Q: The target is an MRG domain-containing protein from Panagrolaimus: MLQTVQSVPNLEEKTSVESFLKKYMEEKKGFKQLCPGHPAADAMIECFLEQLKLDFNMNLMVYLKKEEMKQCLEIFNTKRAAKDETEVTMEEMTELYEKEENRMKLFENPGINFADIYGVLHFARILQSGYDDYEDELPVGDNLPIMLIHDLLSYAENFTSEYA

The starting design is a 73-residue minibinder: MSFSFFSRSSSHHHHFLRFLVEIFEAILEILRDELEKAREEDGDDDREEIIEALEEAIEQFQKWKEAMEELMQ

Predicted structure:
């Protein structure tokens, strides 16, 4: 559904991925089935969501449409300017992002955080794409990644009207 | 769907599986630390239930992690 939105979506005044995941934790019914009453349940859930945010940051540009890349470059250079770093060209940005070790450094704390800027449209796009790769290779059933993807995508439906 | 300048190249292939494996390994480390703490504490009324729950979770997360690692081969 969200993947059928055309053009370059406006990112302002949308629920960010950060806010979305925080709300998911607060409303947490589906996710608690994975961590029922364990003394470490809160730590496990927090760890999972932090890794999901890292995955979002690490892979966002790979799943941007070509027409969305100018918007991303503007965001990237705004964050660099805030850190007194020089602007980069589109080519320079993509080269920095191409290698995993460079991406990891960009998103370590303190670092760039696309999850504060992009919202559920892009989150769902990445999650659905990962699910599609995963579905072709893994059996369906009681599988943590499949259950989490379905639950997060189901929750994301509450925010789709932001992009109408 | 037309994506950005990045293709789903070999460097990005399995990225989702790799991050899920990393998540499960981090969770397993947390669970194993909590299990060791629970086994070392005496006199807790819920100790046996806590240990059993932690052991079950460790087994389940280990199985999920192994399934994903096998797919990346």
């Amino acid at each position: 559904m969200l993947q059928t939105v055309q053009s370059v979506p406006n990112l302002e005044e949308k629920t960010s991925v950060e806010s979305f995941l925080k709300k998911y934790m607060e409303e947490k019914k589906g996710f608690k089935q994975l961590c029922p009453g364990h003394p470490a349940a809160d730590a496990m859930i927090e760890c999972f969501l932090e890794q999901l945010k890292l995955d979002f940051n690490m892979n966002l540009m790979v799943y941007l449409k070509k027409e969305e890349m100018k918007q991303c470059l503007e965001i990237f250079n705004t964050k660099r300017a805030a850190k007194d770093e020089t602007e980069v060209t589109m080519e320079e940005m993509t080269e920095l992002y191409e290698k995993e070790e460079n991406r990891m450094k960009l998103f370590e704390n303190p670092g760039i955080n696309f999850a504060d800027i992009y919202g559920v449209l892009h989150f769902a796009r990445i999650l659905q794409s990962g699910y599609d790769d995963y579905e072709d290779e893994l059996p369906v059933g009681d599988n943590l990644p499949i259950m989490l993807i379905h639950d997060l995508l189901s929750y994301a439906e509450n925010f789709t009207s932001e992009y109408a | 769907m037309s994506f950005s300048f990045f293709s789903r190249s070999s460097s990005h292939h399995h990225h989702f599986l790799r991050f899920l494996v990393e998540i499960f390994e981090a969770i397993l480390e947390i669970l194993r630390d909590e299990l060791e703490k629970a086994r070392e504490e005496d006199g807790d009324d819920d100790r046996e239930e806590i240990i059993e729950a932690l052991e079950e979770a460790i087994e389940q997360f280990q199985k999920w992690k192994e399934a994903m690692e096998e797919l990346m081969q």

How does it sit?

A: Its first helix lays F16, F19, I23 and I27 along a largely nonpolar target surface that includes I149, F48 and M44. Its second helix runs from target P39 to E137, and its opening loop lies near target Y63. All structures and changes in binding here are predicted, not measured.

Q: The first round swaps F to Y at position 3 and L to I at position 54. What happens?

A: Binder F3, in the loop, touches target Y63, and L54, in the second helix, touches target P39. The pair is predicted to be neutral, so the starting design remains the reference, the design to beat. Both contacts persist, and Y3 adds a hydrogen bond to target S129 without evident benefit.

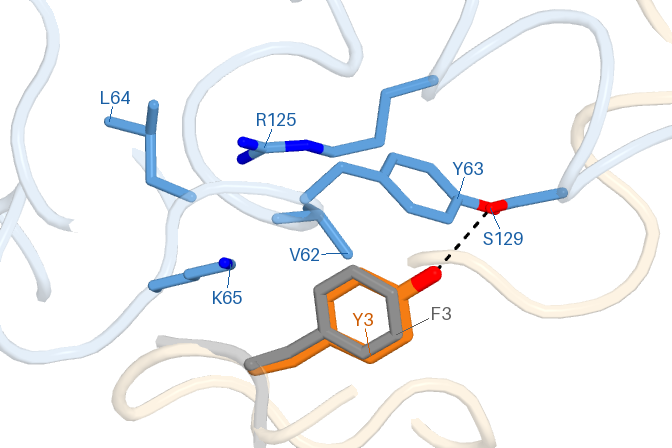
F to Y at position 3 near target Y63 and S129, with the old side chain gray, the new orange and target residues blue. Dashes in these pictures mark polar contacts in a single prediction; the discussion ignores those that don't recur across predictions.

Q: What about A to S at position 57?

A: This second-helix alanine rests against target H38. The modelled interface improves, making this the reference. Serine hydrogen-bonds to H38, which probably explains the gain: it supplies a polar partner with little added bulk.

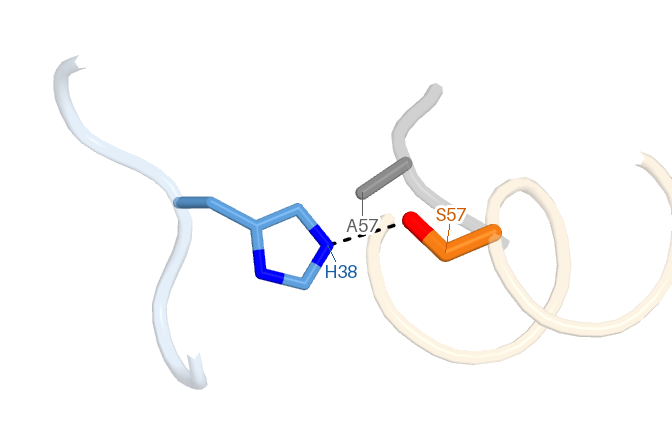
A to S at position 57, beside target H38.

Q: And I to K at position 27 with L to I at position 31?

A: Both first-helix residues lean on target M44. Predicted affinity is far lower, and the swaps are dropped. The binder cannot be placed reliably. Burying lysine's charge is a plausible cause, though the swaps are not separated.

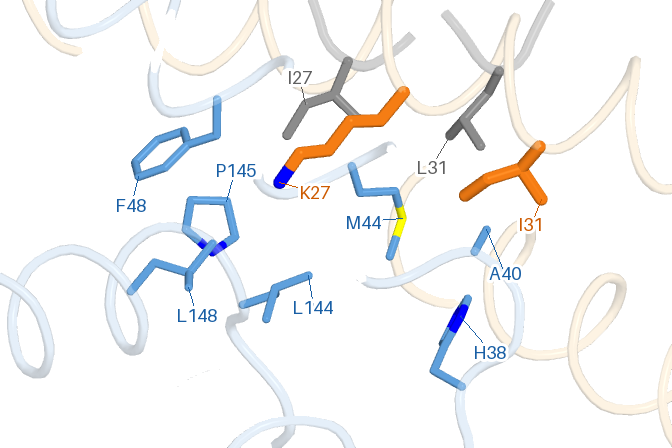
I to K at position 27 and L to I at position 31, near target M44.

Q: What does I to Y at position 27 do?

A: Replacing that isoleucine on target M44 is predicted to be advantageous, and Y27 joins the reference. Tyrosine hydrogen-bonds to the M44 backbone and contacts target M44, C47, L144 and P145. Its ring seems to fill the site more completely.

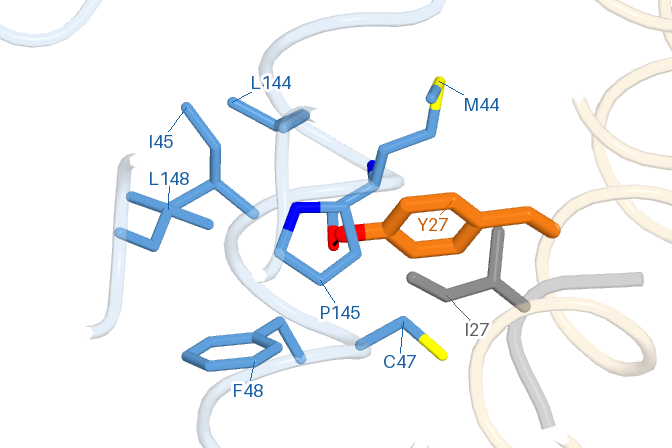
I to Y at position 27, among target M44, C47, L144 and P145.

Q: How does F to M at position 16 fare?

A: This first-helix ring meets target G130, Y131, Y134, L138 and I149. The swap is predicted to be tolerated, leaving the reference unchanged. Methionine keeps only G130 and I149, suggesting that a flexible nonpolar chain suffices.

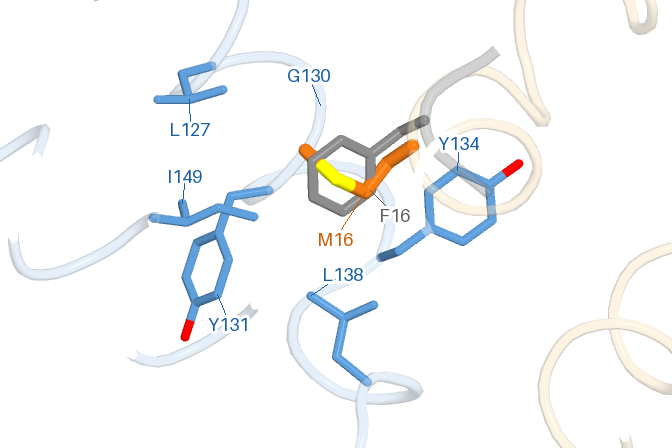
F to M at position 16, near target G130, Y134 and I149.

Q: And Y to S at position 27?

A: The tyrosine spans target M44, C47, L144 and P145. The modelled interface deteriorates, so Y27 stays. Serine touches only M44 and, despite its hydroxyl, appears too short to make the backbone hydrogen bond.

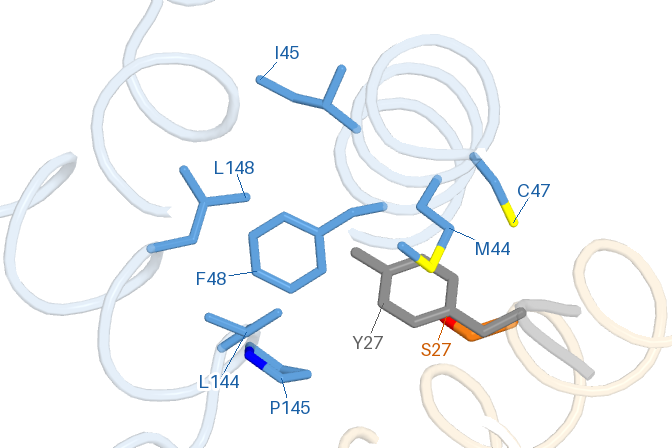
Y to S at position 27, near target M44, C47 and P145.

Q: What follows from F to L at position 5?

A: In the reference, this loop residue only grazes target V62. Predicted affinity is about the same, and the swap is not kept. Leucine settles against target M69, perhaps exchanging one minor contact for another.

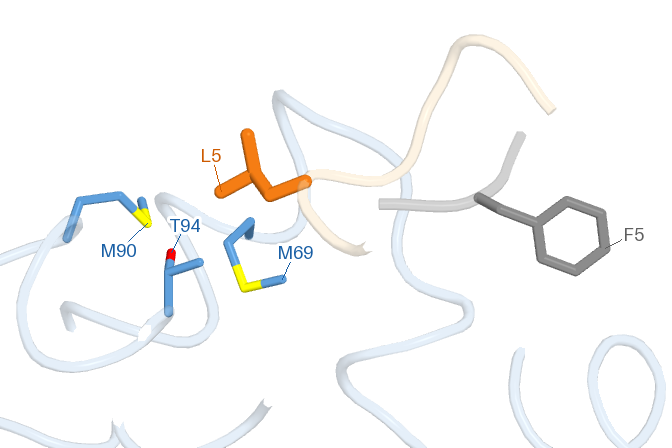
F to L at position 5 near target M69, with the old binder laid onto the new pose.

Q: What about E to Q at position 22 with A to Y at position 67?

A: Binder E22, in the first helix, brushes target Q51, while A67, in the second, has no stable partner. The pair is predicted to be beneficial and enters the reference. Q22 makes no lasting contact, but Y67 rests on target P139 and hydrogen-bonds to the target's E137 backbone. That added reach may explain the gain, though removing a negative charge could also contribute.

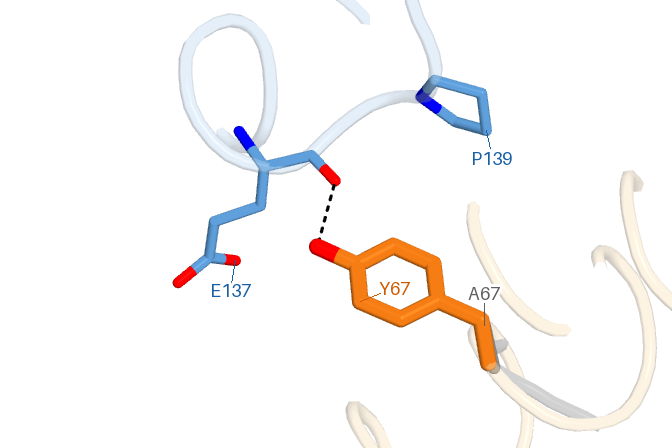
A to Y at position 67, beside target E137 and P139.

Q: And H to M at position 15 with Y to V at position 27?

A: Binder H15, in the first helix, hydrogen-bonds to target D55 and Y63, and Y27 to the target's M44 backbone. The modelled interface deteriorates sharply, and the reference holds. Methionine touches target N59 and Y63, and valine only M44. Those hydrogen bonds all disappear, so either swap could be responsible.

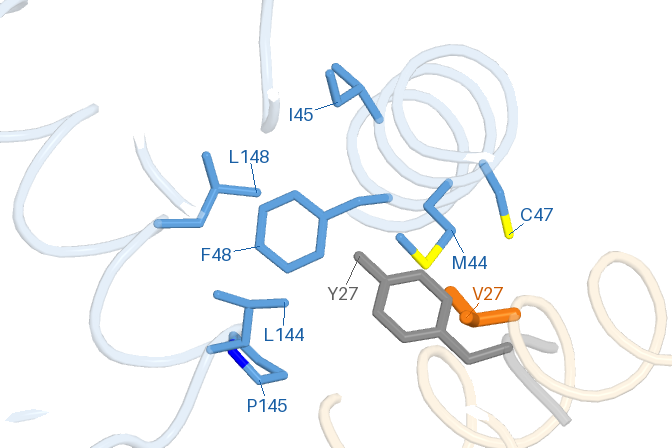
Y to V at position 27, near target M44, L144 and P145.

Q: What comes of F to Y at position 19 with Y to Q at position 27?

A: Binder F19 lies against target F48, Q51, L52 and D55, two helical turns from Y27 on target M44. The pair is predicted to be severely damaging and is discarded. No dependable pose emerges, so contacts cannot explain the loss.

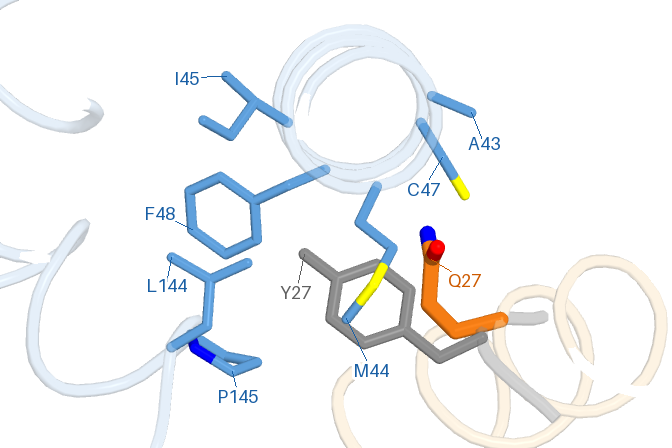
Y to Q at position 27 near target M44 and C47, with the variant laid onto the earlier design's pose.

Q: How about F to R at position 61 with Y to K at position 67?

A: On the second helix, F61 covers target M44 and P145, and Y67 engages target E137 and P139. Predicted affinity is much lower, so both rings stay. Arginine merely skims target D142 and L144, and lysine skims E137. Nearby acidic residues apparently do not compensate for the lost packing.

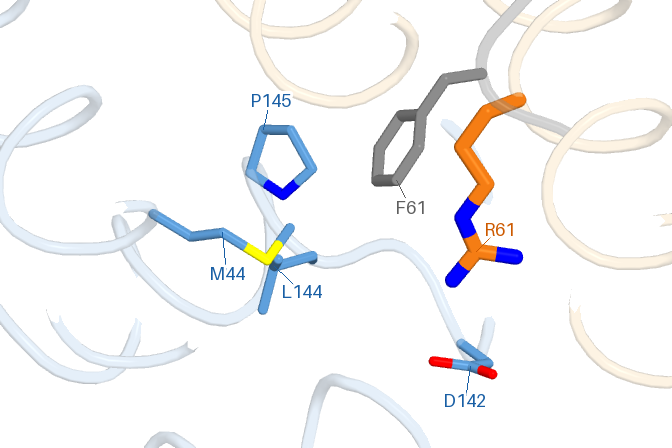
F to R at position 61, near target M44, D142, L144 and P145.

Q: And Y to I at position 27 with A to M at position 53?

A: Binder Y27 bridges target M44 and P145, while A53, in the second helix, touches target P39. This round is predicted to be deleterious and is not carried forward. Methionine adds target H38, but isoleucine reaches only M44. Undoing the earlier tyrosine gain likely outweighs anything methionine offers.

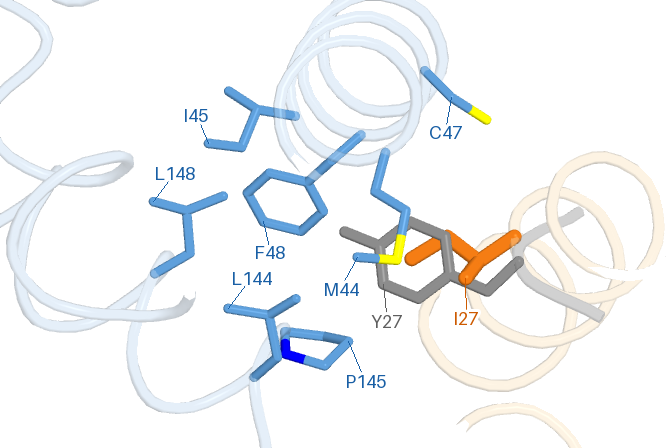
Y to I at position 27, near target M44, C47 and P145.

Q: What about Y to E at position 27 with L to P at position 31?

A: Both existing side chains sit on target M44. The modelled interface deteriorates greatly, and the reference stands. Glutamate touches target M44 and C47 without the hydrogen bond, and proline makes no steady contact. Charge in a nonpolar site and proline's tendency to disrupt helices may both matter.

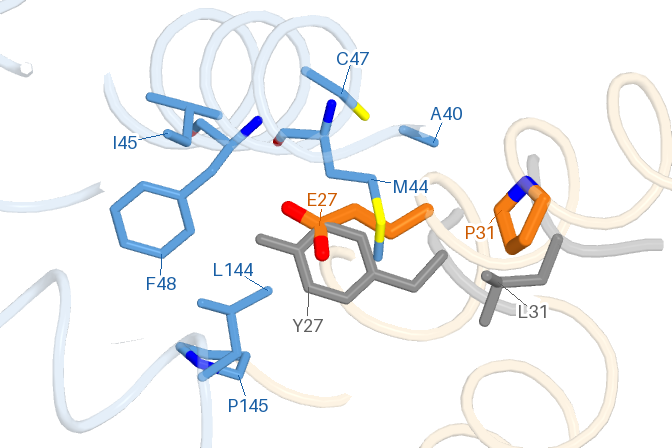
Y to E at position 27 and L to P at position 31, near target M44 and C47.

Q: How do F to W at position 3 and F to L at position 5 fare?

A: Binder F3 now grazes target Y63, L64 and K65, and F5 touches target T94. The swaps are predicted to be neutral and are left out. Tryptophan contacts target Y63, K65 and R125, with a backbone hydrogen bond to K65, while leucine meets target K66, M69 and M90. The loop's contacts shift between models, which may be why extra ones count for little.

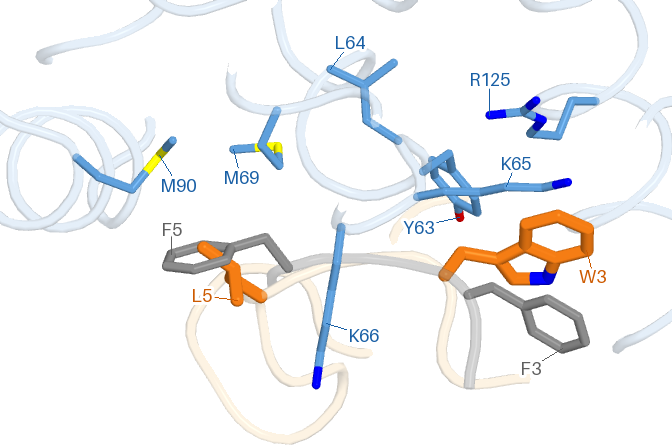
F to W at position 3 and F to L at position 5, near target K65, M69 and R125.

Q: And L to Y at position 54?

A: The leucine rests on target P39. Predicted affinity is far lower, so L54 stays. Tyrosine still touches P39, but binder I50 and A53 lose it, and binder S57 loses its hydrogen bond to target H38. The larger ring probably wedges its neighbours away.

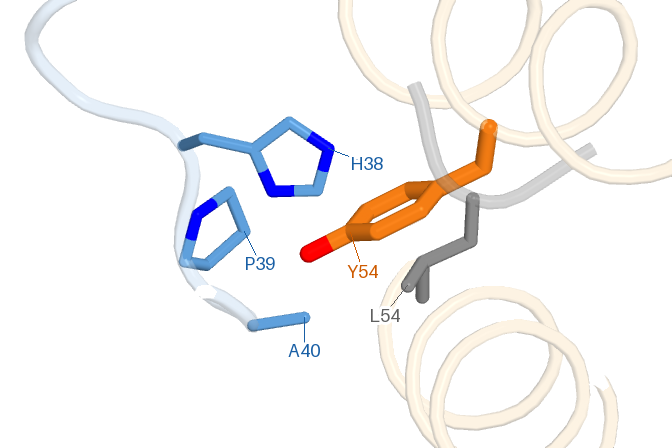
L to Y at position 54, beside target H38, P39 and A40.

Q: What about F to Y at position 24 with L to F at position 54?

A: Binder F24, in the first helix, meets target N143 and P145, and L54 meets target P39. The pair is predicted to be damaging and is set aside. Y24 adds a hydrogen bond to N143. F54 keeps P39, but binder I50 and A53 again lose it, suggesting similar crowding.

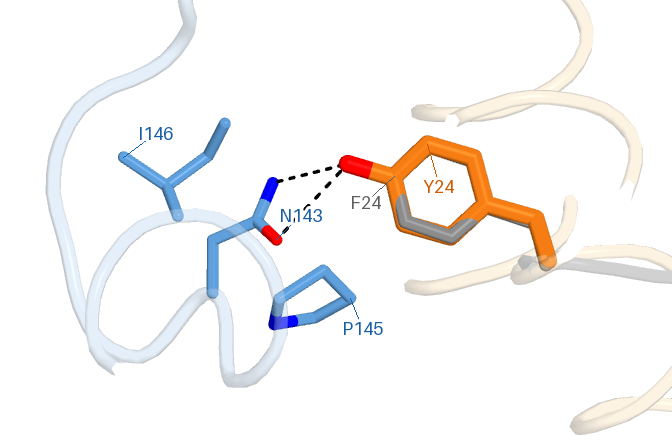
F to Y at position 24, near target N143, P145 and I146.

Q: And F to W at position 16 with L to Q at position 17?

A: Both first-helix residues touch target Y134, with F16 also reaching target G130 and I149, among others. Predicted affinity hardly changes, and the reference is retained. Tryptophan contacts target L52, I126, L127, G130 and I149, while glutamine hydrogen-bonds to target E137. New contacts may simply offset those lost.

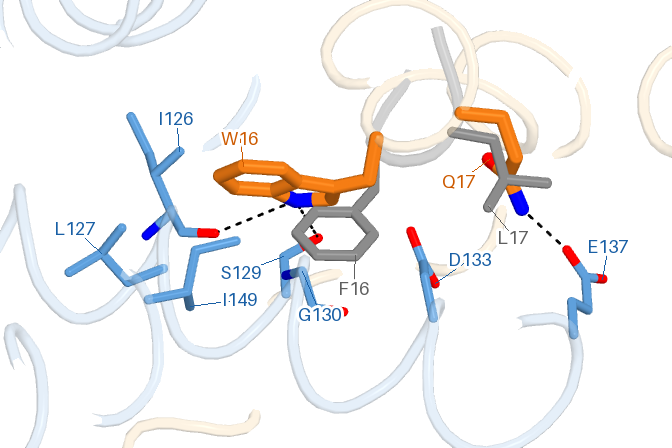
F to W at position 16 and L to Q at position 17, near target I126, G130 and E137.

Q: What does F to Y at position 24 do alongside E to F at position 34?

A: Binder F24 lies on target N143 and P145, while E34, further along the helix, has no steady partner. The modelled interface improves, and both swaps enter the reference. Y24 again hydrogen-bonds to N143, and F34 covers target P39, A40 and A43. Covering that nonpolar patch plausibly helps, but neither swap appears alone, so the credit cannot be divided.

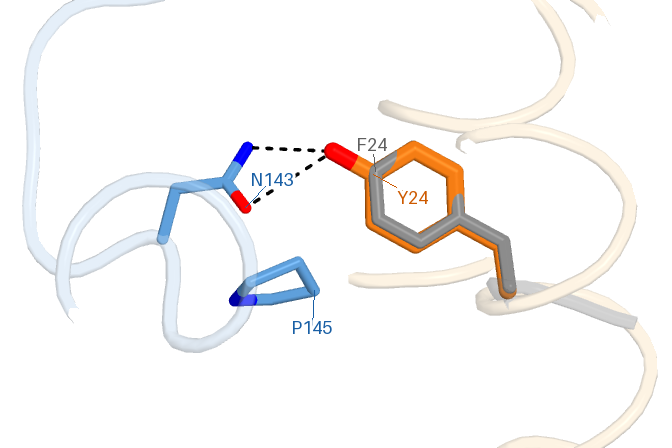
F to Y at position 24, beside target N143 and P145.

Q: Which design comes out best overall?

A: The reference from that round: MSFSFFSRSSSHHHHFLRFLVQIYEAYLEILRDFLEKAREEDGDDDREEIIEALEESIEQFQKWKEYMEELMQ

It carries Q22, Y24, Y27, F34, S57 and Y67. Its predicted affinity is far higher than the starting design's, and its interface is modelled with confidence.

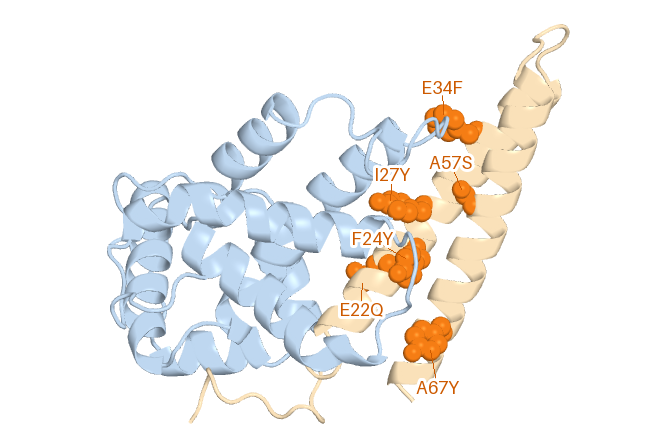
The final complex, with the target pale blue, the binder pale orange and side chains that differ from the start as orange spheres.

Q: What does this target want from a binder?

A: The predictions favor nonpolar packing supported by well-placed hydrogen bonds. The clearest cases are tyrosine at binder position 27, spanning target M44 to P145, and serine at 57, beside target H38. Position 54 suits a leucine-sized chain, while 16 accepts different large nonpolar ones.

With less certainty, because the swaps come in pairs, they favor histidine at 15, leucine at 31, phenylalanine at 19, 34 and 61, and tyrosine at 24 and 67. They disfavor smaller or charged residues at 27, rings at 54, and positive charges replacing the rings at 61 and 67 together. The swaps in the opening loop bring no predicted gain, even when they add contacts.